# Nanobody mutations against an uncharacterized *Escherichia coli* O157:H7 endonuclease

Target endonuclease: DIHGRVVRVLDGDTIEVMDSRKAVRIRLVNIDAPEKKQDYGRWSTDMMKSLVAGKTVTVTYFQRDRYGRMLGQVYAPDGMNVNQFMVRAGAAWVYEQYNTDPVLPVLQNEARQQKRGLWSDADPVPPWIWRHRK

Starting nanobody, numbered sequentially: QVQLVESGGGLVQAGGSLRLSCAASGFTSGIDLMGWYRQAPGKQRELVAAIFSFGTTNYGDSVKGRFTISRGNAKNTVYLQMNSLSVEDTAVYYCARKIFIASRTSSRPVDAYWGQGTQVTVSS

Here is the predicted structure of the unmutated complex.
């Protein structure tokens, strides 16, 4: 596990955490936040900042994605699962094809029904679709 | 229009307890974060405790284990139970509400609302 202070929030699913003397870039596993230039992207980033910026977090489940990014689950100091919170708040999508957390689809449906965050839009576009537009 | 009505401050002996309340007018279907900040003479305003509309809480380091924040039945009222008070807890306590406004194309800051503040004084 990594226990360290969040020194940077890059976007709604990527943060930098101090591990000893090195900053480690962590991608939140199982979720996909809107891209910076995508609708709700900056709002998603601000939500992540409100949760973790400057705080000490615990990061578990270390593997790399196909782009070499370190994937993890992030827990706030009080034990709150940040990956799950982002979905529950409508600040990120579940990567359903690759998802390993059965709670996330339930939280996403809750966020949809309550029209939270990105779900307040009638026709939200998933980030993985948005990224492939040409 | 959002208004915050604070109550429950006052004078208490060290080791004692107080319960603050803050009622917000207006409902929101979005996410809000309500809580308490405090400012002692000569110090910067600091977070005491905050609670999201769906129940997740966040506490300042100096109050962990002694203070508890909760929401009332109406969801637009929050309570701060302050136990084991010491002289260092003497401050003006401000209720705050942050409403998160989703934005399609730009980052909109949260709308933040502050109460007038209530004095808490802990005597030795």
């Amino acid at each position: 596990d990594i226990h360290g202070r969040v020194v940077r929030v890059l976007d709604g699913d990527t943060i930098e955490v101090m591990d000893s003397r090195k900053a480690v870039r962590i991608r939140l596993v199982n979720i996909d936040a809107p891209e910076k230039k995508q609708d709700y992207g900056r709002w998603s980033t601000d939500m992540m900042k409100s949760l973790v910026a400057g705080k000490t977090v615990t990061v578990t489940y270390f593997q790399r994605d196909r782009y070499g990014r370190m994937l993890g689950q992030v827990y706030a100091p009080d034990g709150m699962n940040v990956n799950q919170f982002m979905v529950r708040a409508g600040a990120a999508w579940v990567y359903e094809q690759y998802n390993t957390d059965p709670v996330l689809p339930v939280l996403q449906n809750e966020a949809r029904q309550q029209k939270r965050g990105l779900w307040s839009d009638a026709d939200p576009v998933p980030p993985w679709i948005w990224r492939h537009r040409k | 229009q959002v208004q915050l009505v604070e109550s429950g401050g006052g004078l208490v002996q060290a080791g004692g307890s107080l319960r603050l309340s803050c009622a917000a007018s207006g409902f929101t279907s979005g996410i809000d974060l309500m809580g308490w900040y405090r400012q002692a003479p000569g110090k910067q305003r600091e977070l005491v405790a905050a609670i999201f509309s769906f129940g997740t809480t966040n506490y300042g380091d100096s109050v962990k284990g002694r203070f508890t924040i909760s929401r009332g039945n109406a969801k637009n009222t929050v309570y701060l139970q302050m136990n084991s008070l010491s002289v260092e807890d003497t401050a003006v306590y401000y209720c705050a509400r942050k409403i998160f406004i989703a934005s399609r194309t730009s980052s909109r800051p949260v709308d933040a609302y502050w109460g007038q503040g209530t004095q808490v004084t802990v005597s030795s």

All structures and outcomes here come from computational prediction, and none reflects a measured affinity.

## Valine in place of Thr56

With valine in place of Thr56 in the binder's CDR2, predicted binding is unchanged. Threonine lies against the target's Met80 and Phe85, whereas the similarly sized valine meets its Arg88, apparently an even trade. The starting design remains the current lead.

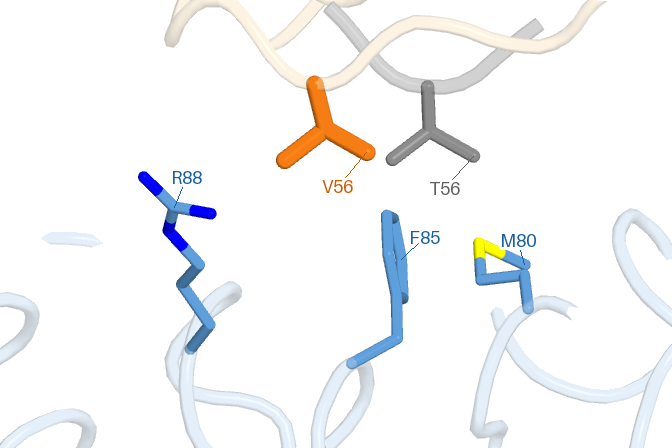
Valine (orange) in place of binder Thr56 (gray), with target Met80, Phe85 and Arg88 (blue). These views use one predicted model apiece and draw its polar contacts as dashes; a bond that most other predictions lack is treated as absent in the text.

## Leucine in place of Arg104

Leucine in place of Arg104, in CDR3, scores level with the current lead. It keeps arginine's packing against target Asp39 and Tyr40 but gives up the salt bridges to Asp39 and Asp121, suggesting that the charge is dispensable.

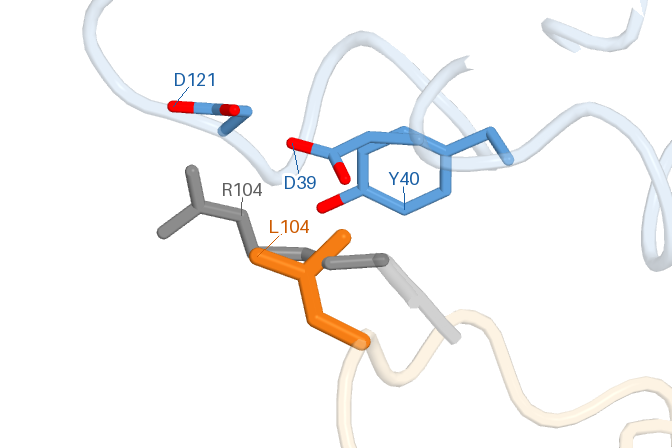
Leucine in place of Arg104, with target Asp39, Tyr40 and Asp121.

## Tyrosine in place of Phe100

Predicted binding holds steady with tyrosine in place of Phe100 in CDR3. Phenylalanine rests on Met47 and Ser50 of a target helix, and tyrosine retains the Met47 contact. The site seems to tolerate a hydroxyl on the ring.

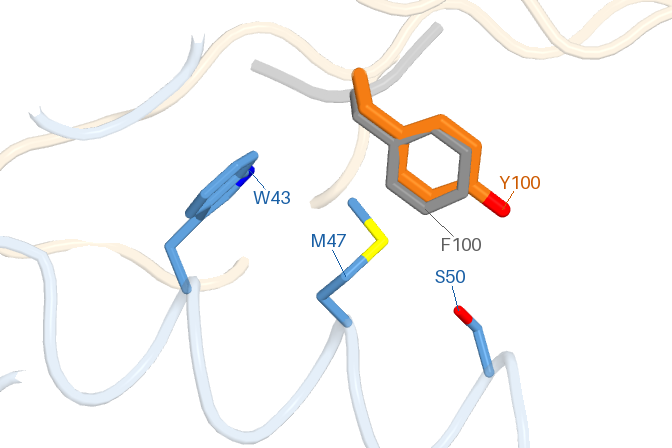
Tyrosine in place of Phe100, with target Trp43, Met47 and Ser50.

## Threonine in place of Phe100

Threonine in place of Phe100 reduces predicted binding. The variant cannot be placed reliably on the target, so its contacts are unknown. A small polar side chain probably cannot cover target Met47 and Ser50 as the ring does.

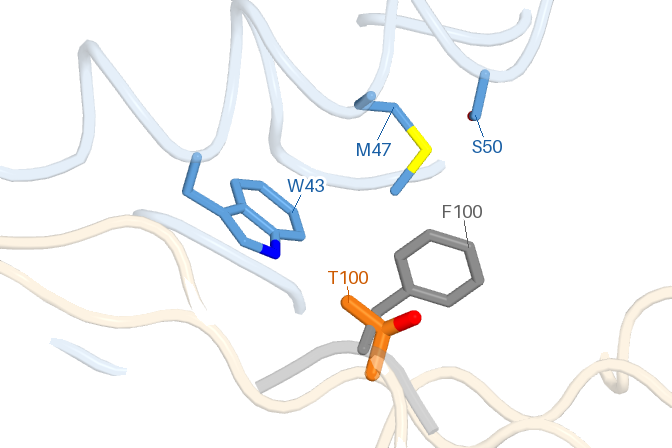
Threonine in place of Phe100, with target Trp43, Met47 and Ser50.

## Tyrosine in place of Ala102

Tyrosine in place of Ala102 in CDR3 makes no appreciable difference to predicted binding. Alanine nestles against target Tyr40, Trp43 and Gly117, while tyrosine contacts Tyr40 and hydrogen-bonds to Asp39. The binder's Arg104 stops packing against that aspartate, which may offset the gain.

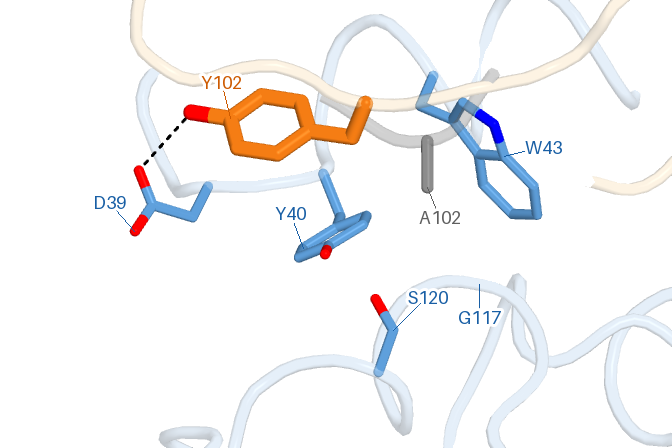
Tyrosine in place of Ala102, with target Asp39, Tyr40, Trp43 and Gly117.

## Phenylalanine in place of Arg104

The variant with phenylalanine in place of Arg104 scores below the current lead. Arginine pairs with target Asp39 and Asp121, but phenylalanine yields no dependable model of the complex. Since leucine is tolerated, the rigid, bulky ring is a likelier cause than the missing charge.

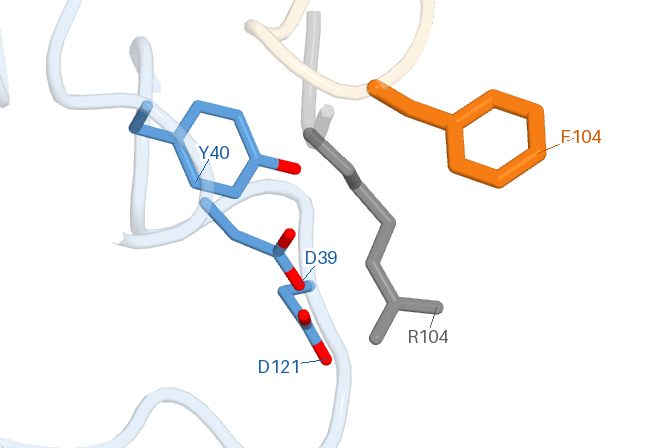
Phenylalanine in place of Arg104, with target Asp39, Tyr40 and Asp121.

## Phenylalanine in place of Ile101

Phenylalanine in place of Ile101 in CDR3 leaves predicted binding unchanged. Isoleucine only grazes target Trp43, whereas the new residue makes a backbone hydrogen bond to it. Meanwhile, the backbone bond between binder Ser103 and target Tyr40 disappears.

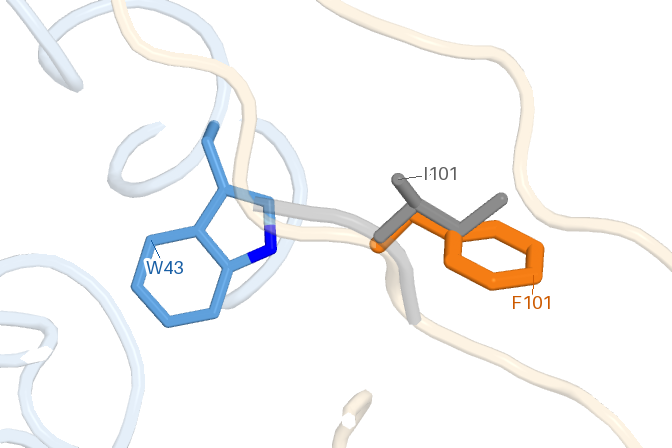
Phenylalanine in place of Ile101, with target Trp43.

## Proline in place of Ile101

With proline in place of Ile101, the modelled interface improves, and this variant becomes the current lead. A glancing contact with target Trp43 again becomes a backbone hydrogen bond. Phenylalanine gains such a bond without benefit, so proline's advantage may lie in stiffening CDR3 in a suitable shape.

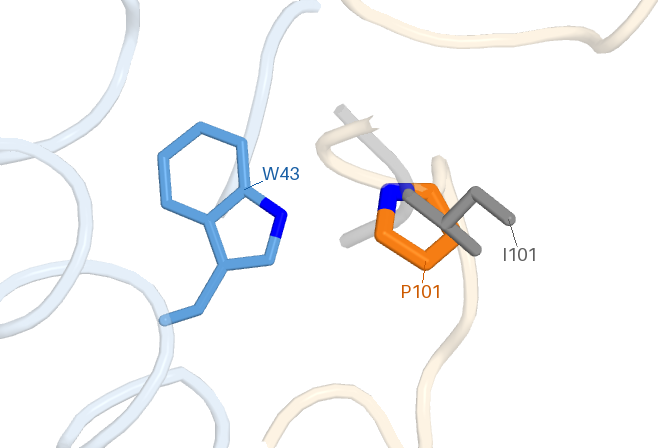
Proline in place of Ile101, with target Trp43.

## Methionine in place of Ser103

Methionine in place of Ser103 in CDR3 scores about the same as the current lead. Both residues make a backbone hydrogen bond with target Tyr40, so the side chain appears to matter little.

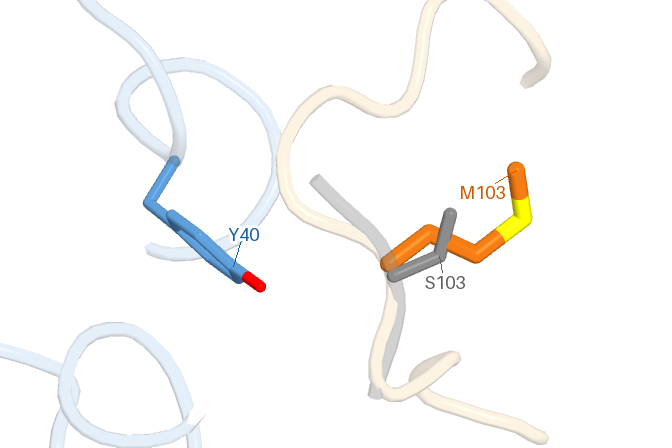
Methionine in place of Ser103, with target Tyr40.

## Glutamine in place of Phe100

Predicted binding is sharply reduced by glutamine in place of Phe100. In the current lead, the ring lies across target Trp43, Asp46 and Met47; with glutamine, no trustworthy arrangement emerges. As with threonine, a polar side chain seems a poor substitute on this largely hydrophobic patch.

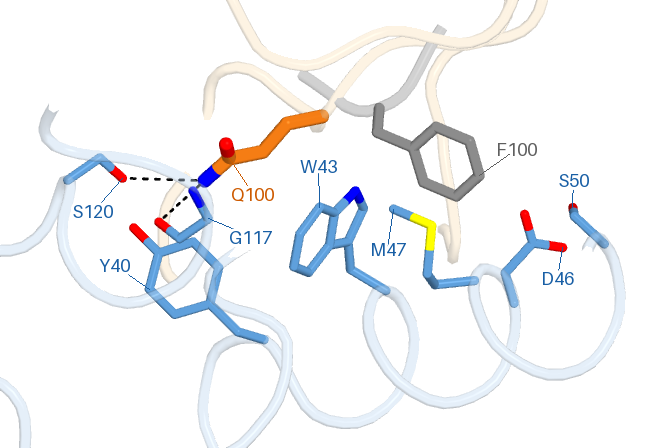
Glutamine in place of Phe100, with target Trp43, Asp46, Met47 and Ser50.

## Arginine in place of Asn58

Arginine in place of Asn58 in CDR2 improves predicted binding and joins Pro101 in the current lead. Asparagine hydrogen-bonds to target Lys55. The longer arginine lies against target Asp78 and Met80 and forms a salt bridge with Asp78, which plausibly outweighs having its positive charge near Lys55.

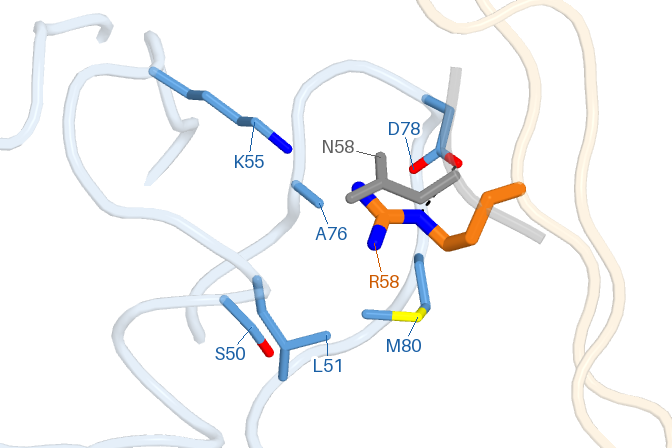
Arginine in place of Asn58, with target Lys55, Asp78 and Met80.

## Asparagine in place of Thr56, tyrosine in place of Arg58

With asparagine in place of Thr56 and tyrosine in place of Arg58, the modelled interface deteriorates severely. In the current lead, Thr56 touches target Met80 and Phe85 and hydrogen-bonds to Arg88, while binder Arg58 pairs with target Asp78. The variant's own contacts are too uncertain to read. Losing the salt bridge may contribute, but neither mutation is tested alone.

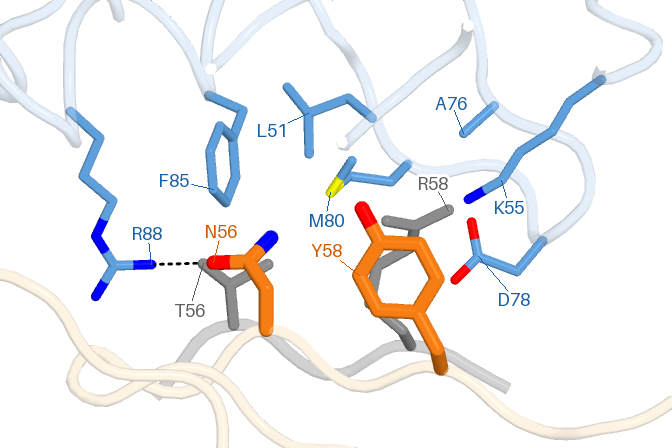
Asparagine in place of Thr56 and tyrosine in place of Arg58, with target Asp78, Met80, Phe85 and Arg88.

## Aspartate in place of Gly30, valine in place of Thr56

Aspartate in place of Gly30, together with valine in place of Thr56, leaves predicted binding where it was. Position 30 in CDR1 makes no lasting target contact either way. Valine rests on target Phe85 and Arg88 without threonine's hydrogen bond or Met80 contact, so neither seems essential.

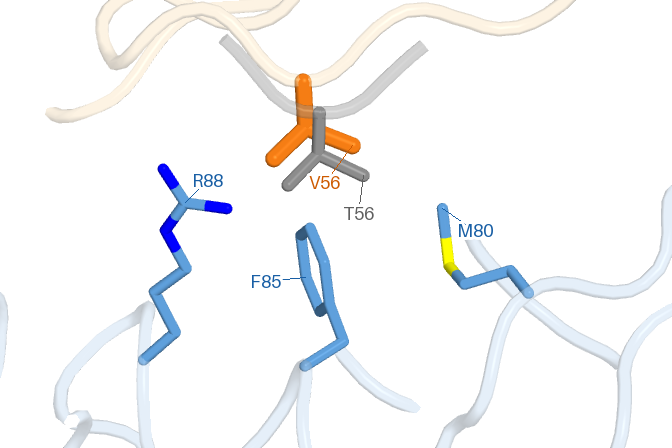
Valine in place of Thr56, with target Met80, Phe85 and Arg88.

## Tryptophan in place of Ser103

Tryptophan in place of Ser103 scores on a par with the current lead. Serine now only brushes target Tyr40 and Trp43, and the much larger tryptophan does no more.

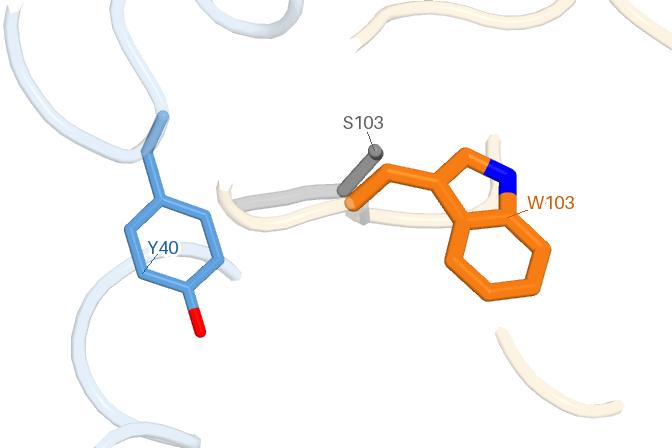
Tryptophan in place of Ser103, with target Tyr40.

## Proline in place of Ile31

Proline in place of Ile31 in CDR1 scores far below the current lead. Isoleucine sits against target Trp43 and Ala89; proline keeps Ala89 but exchanges Trp43 for Met47 and Phe85. Binder Phe54 also loses its backbone hydrogen bond to target Arg88, and binder Arg58 its packing against target Asp78. Proline's constrained backbone may shift how the neighbouring CDR2 sits.

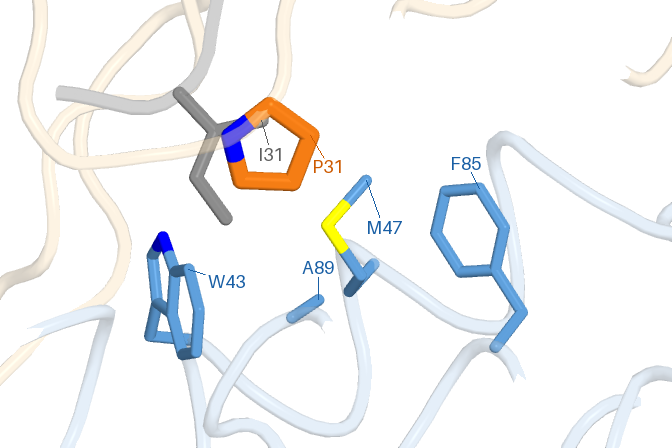
Proline in place of Ile31, with target Trp43, Met47, Phe85 and Ala89.

## Leucine in place of Ile31, tyrosine in place of Arg104

Combining leucine in place of Ile31 with tyrosine in place of Arg104 reduces predicted binding. Leucine keeps target Trp43 but trades Ala89 for Arg116. Tyrosine contacts target Tyr40 and Trp43 and forfeits the salt bridges to Asp39 and Asp121. The result echoes phenylalanine at 104, though either mutation could be responsible.

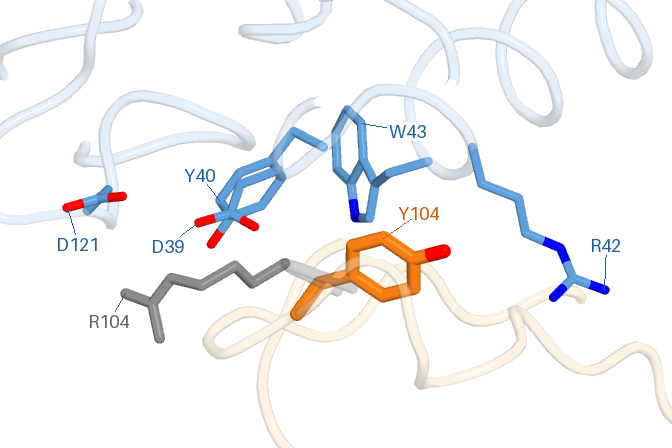
Tyrosine in place of Arg104, with target Asp39, Tyr40, Trp43 and Asp121.

## Tyrosines in place of Phe52 and Phe100

With tyrosines in place of Phe52 in CDR2 and Phe100 in CDR3, predicted binding is improved, and both are kept. Position 52 still meets target Phe85, position 100 adds target Ser50 to its Met47 contact, and binder Ile31 reaches target Arg116. These modest changes do not clearly explain the gain. Tyr100 alone is neutral in the starting design, so neither mutation can take sole credit.

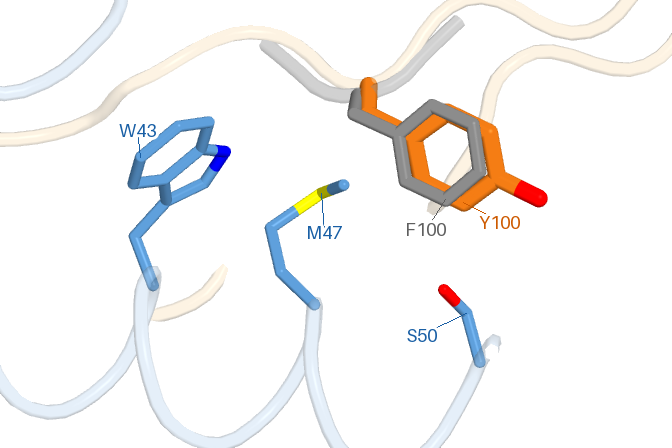
Tyrosine in place of Phe100, with target Trp43, Met47 and Ser50.

## The design with Tyr52, Arg58, Tyr100 and Pro101

The best design overall carries these four mutations, scores far above the starting nanobody and has a confidently predicted interface.

Final sequence: QVQLVESGGGLVQAGGSLRLSCAASGFTSGIDLMGWYRQAPGKQRELVAAIYSFGTTRYGDSVKGRFTISRGNAKNTVYLQMNSLSVEDTAVYYCARKIYPASRTSSRPVDAYWGQGTQVTVSS

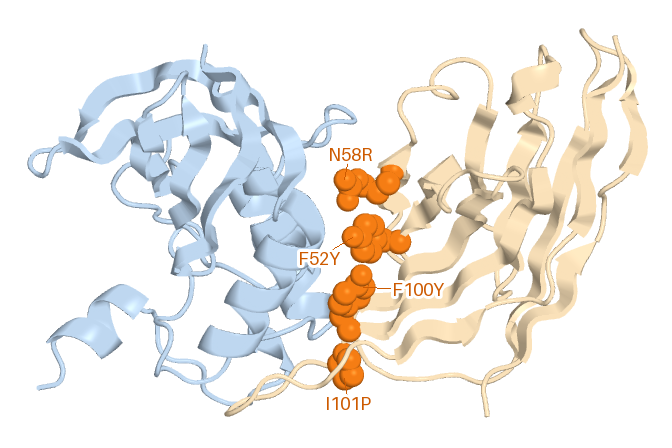
The final complex, with the target pale blue, the binder pale orange and the mutated side chains as orange spheres.

## What the predictions favor

In CDR3, the predictions favor an aromatic ring at 100 over target Met47, followed by proline at 101 beside target Trp43. Binder Ala102 fits against target Tyr40, Trp43 and Gly117, and binder Ser107 hydrogen-bonds to target Asp46. Arginine at 104 pairs with target Asp39 and Asp121, although leucine does about as well in the starting design.

In CDR2, they favor arginine at 58 to reach target Asp78, and accept threonine or valine at 56. The binder's aromatic Tyr52 and Phe54 cover target Phe85, though Phe54 is never varied. In CDR1, hydrophobic Ile31 spans target Trp43, Ala89 and Arg116.

The binder changes to avoid are polar, nonaromatic residues at 100, proline at 31, phenylalanine and possibly other rings at 104, and asparagine at 56 combined with tyrosine at 58. Positions 30 and 103 tolerate the mutations tried but offer no predicted gain.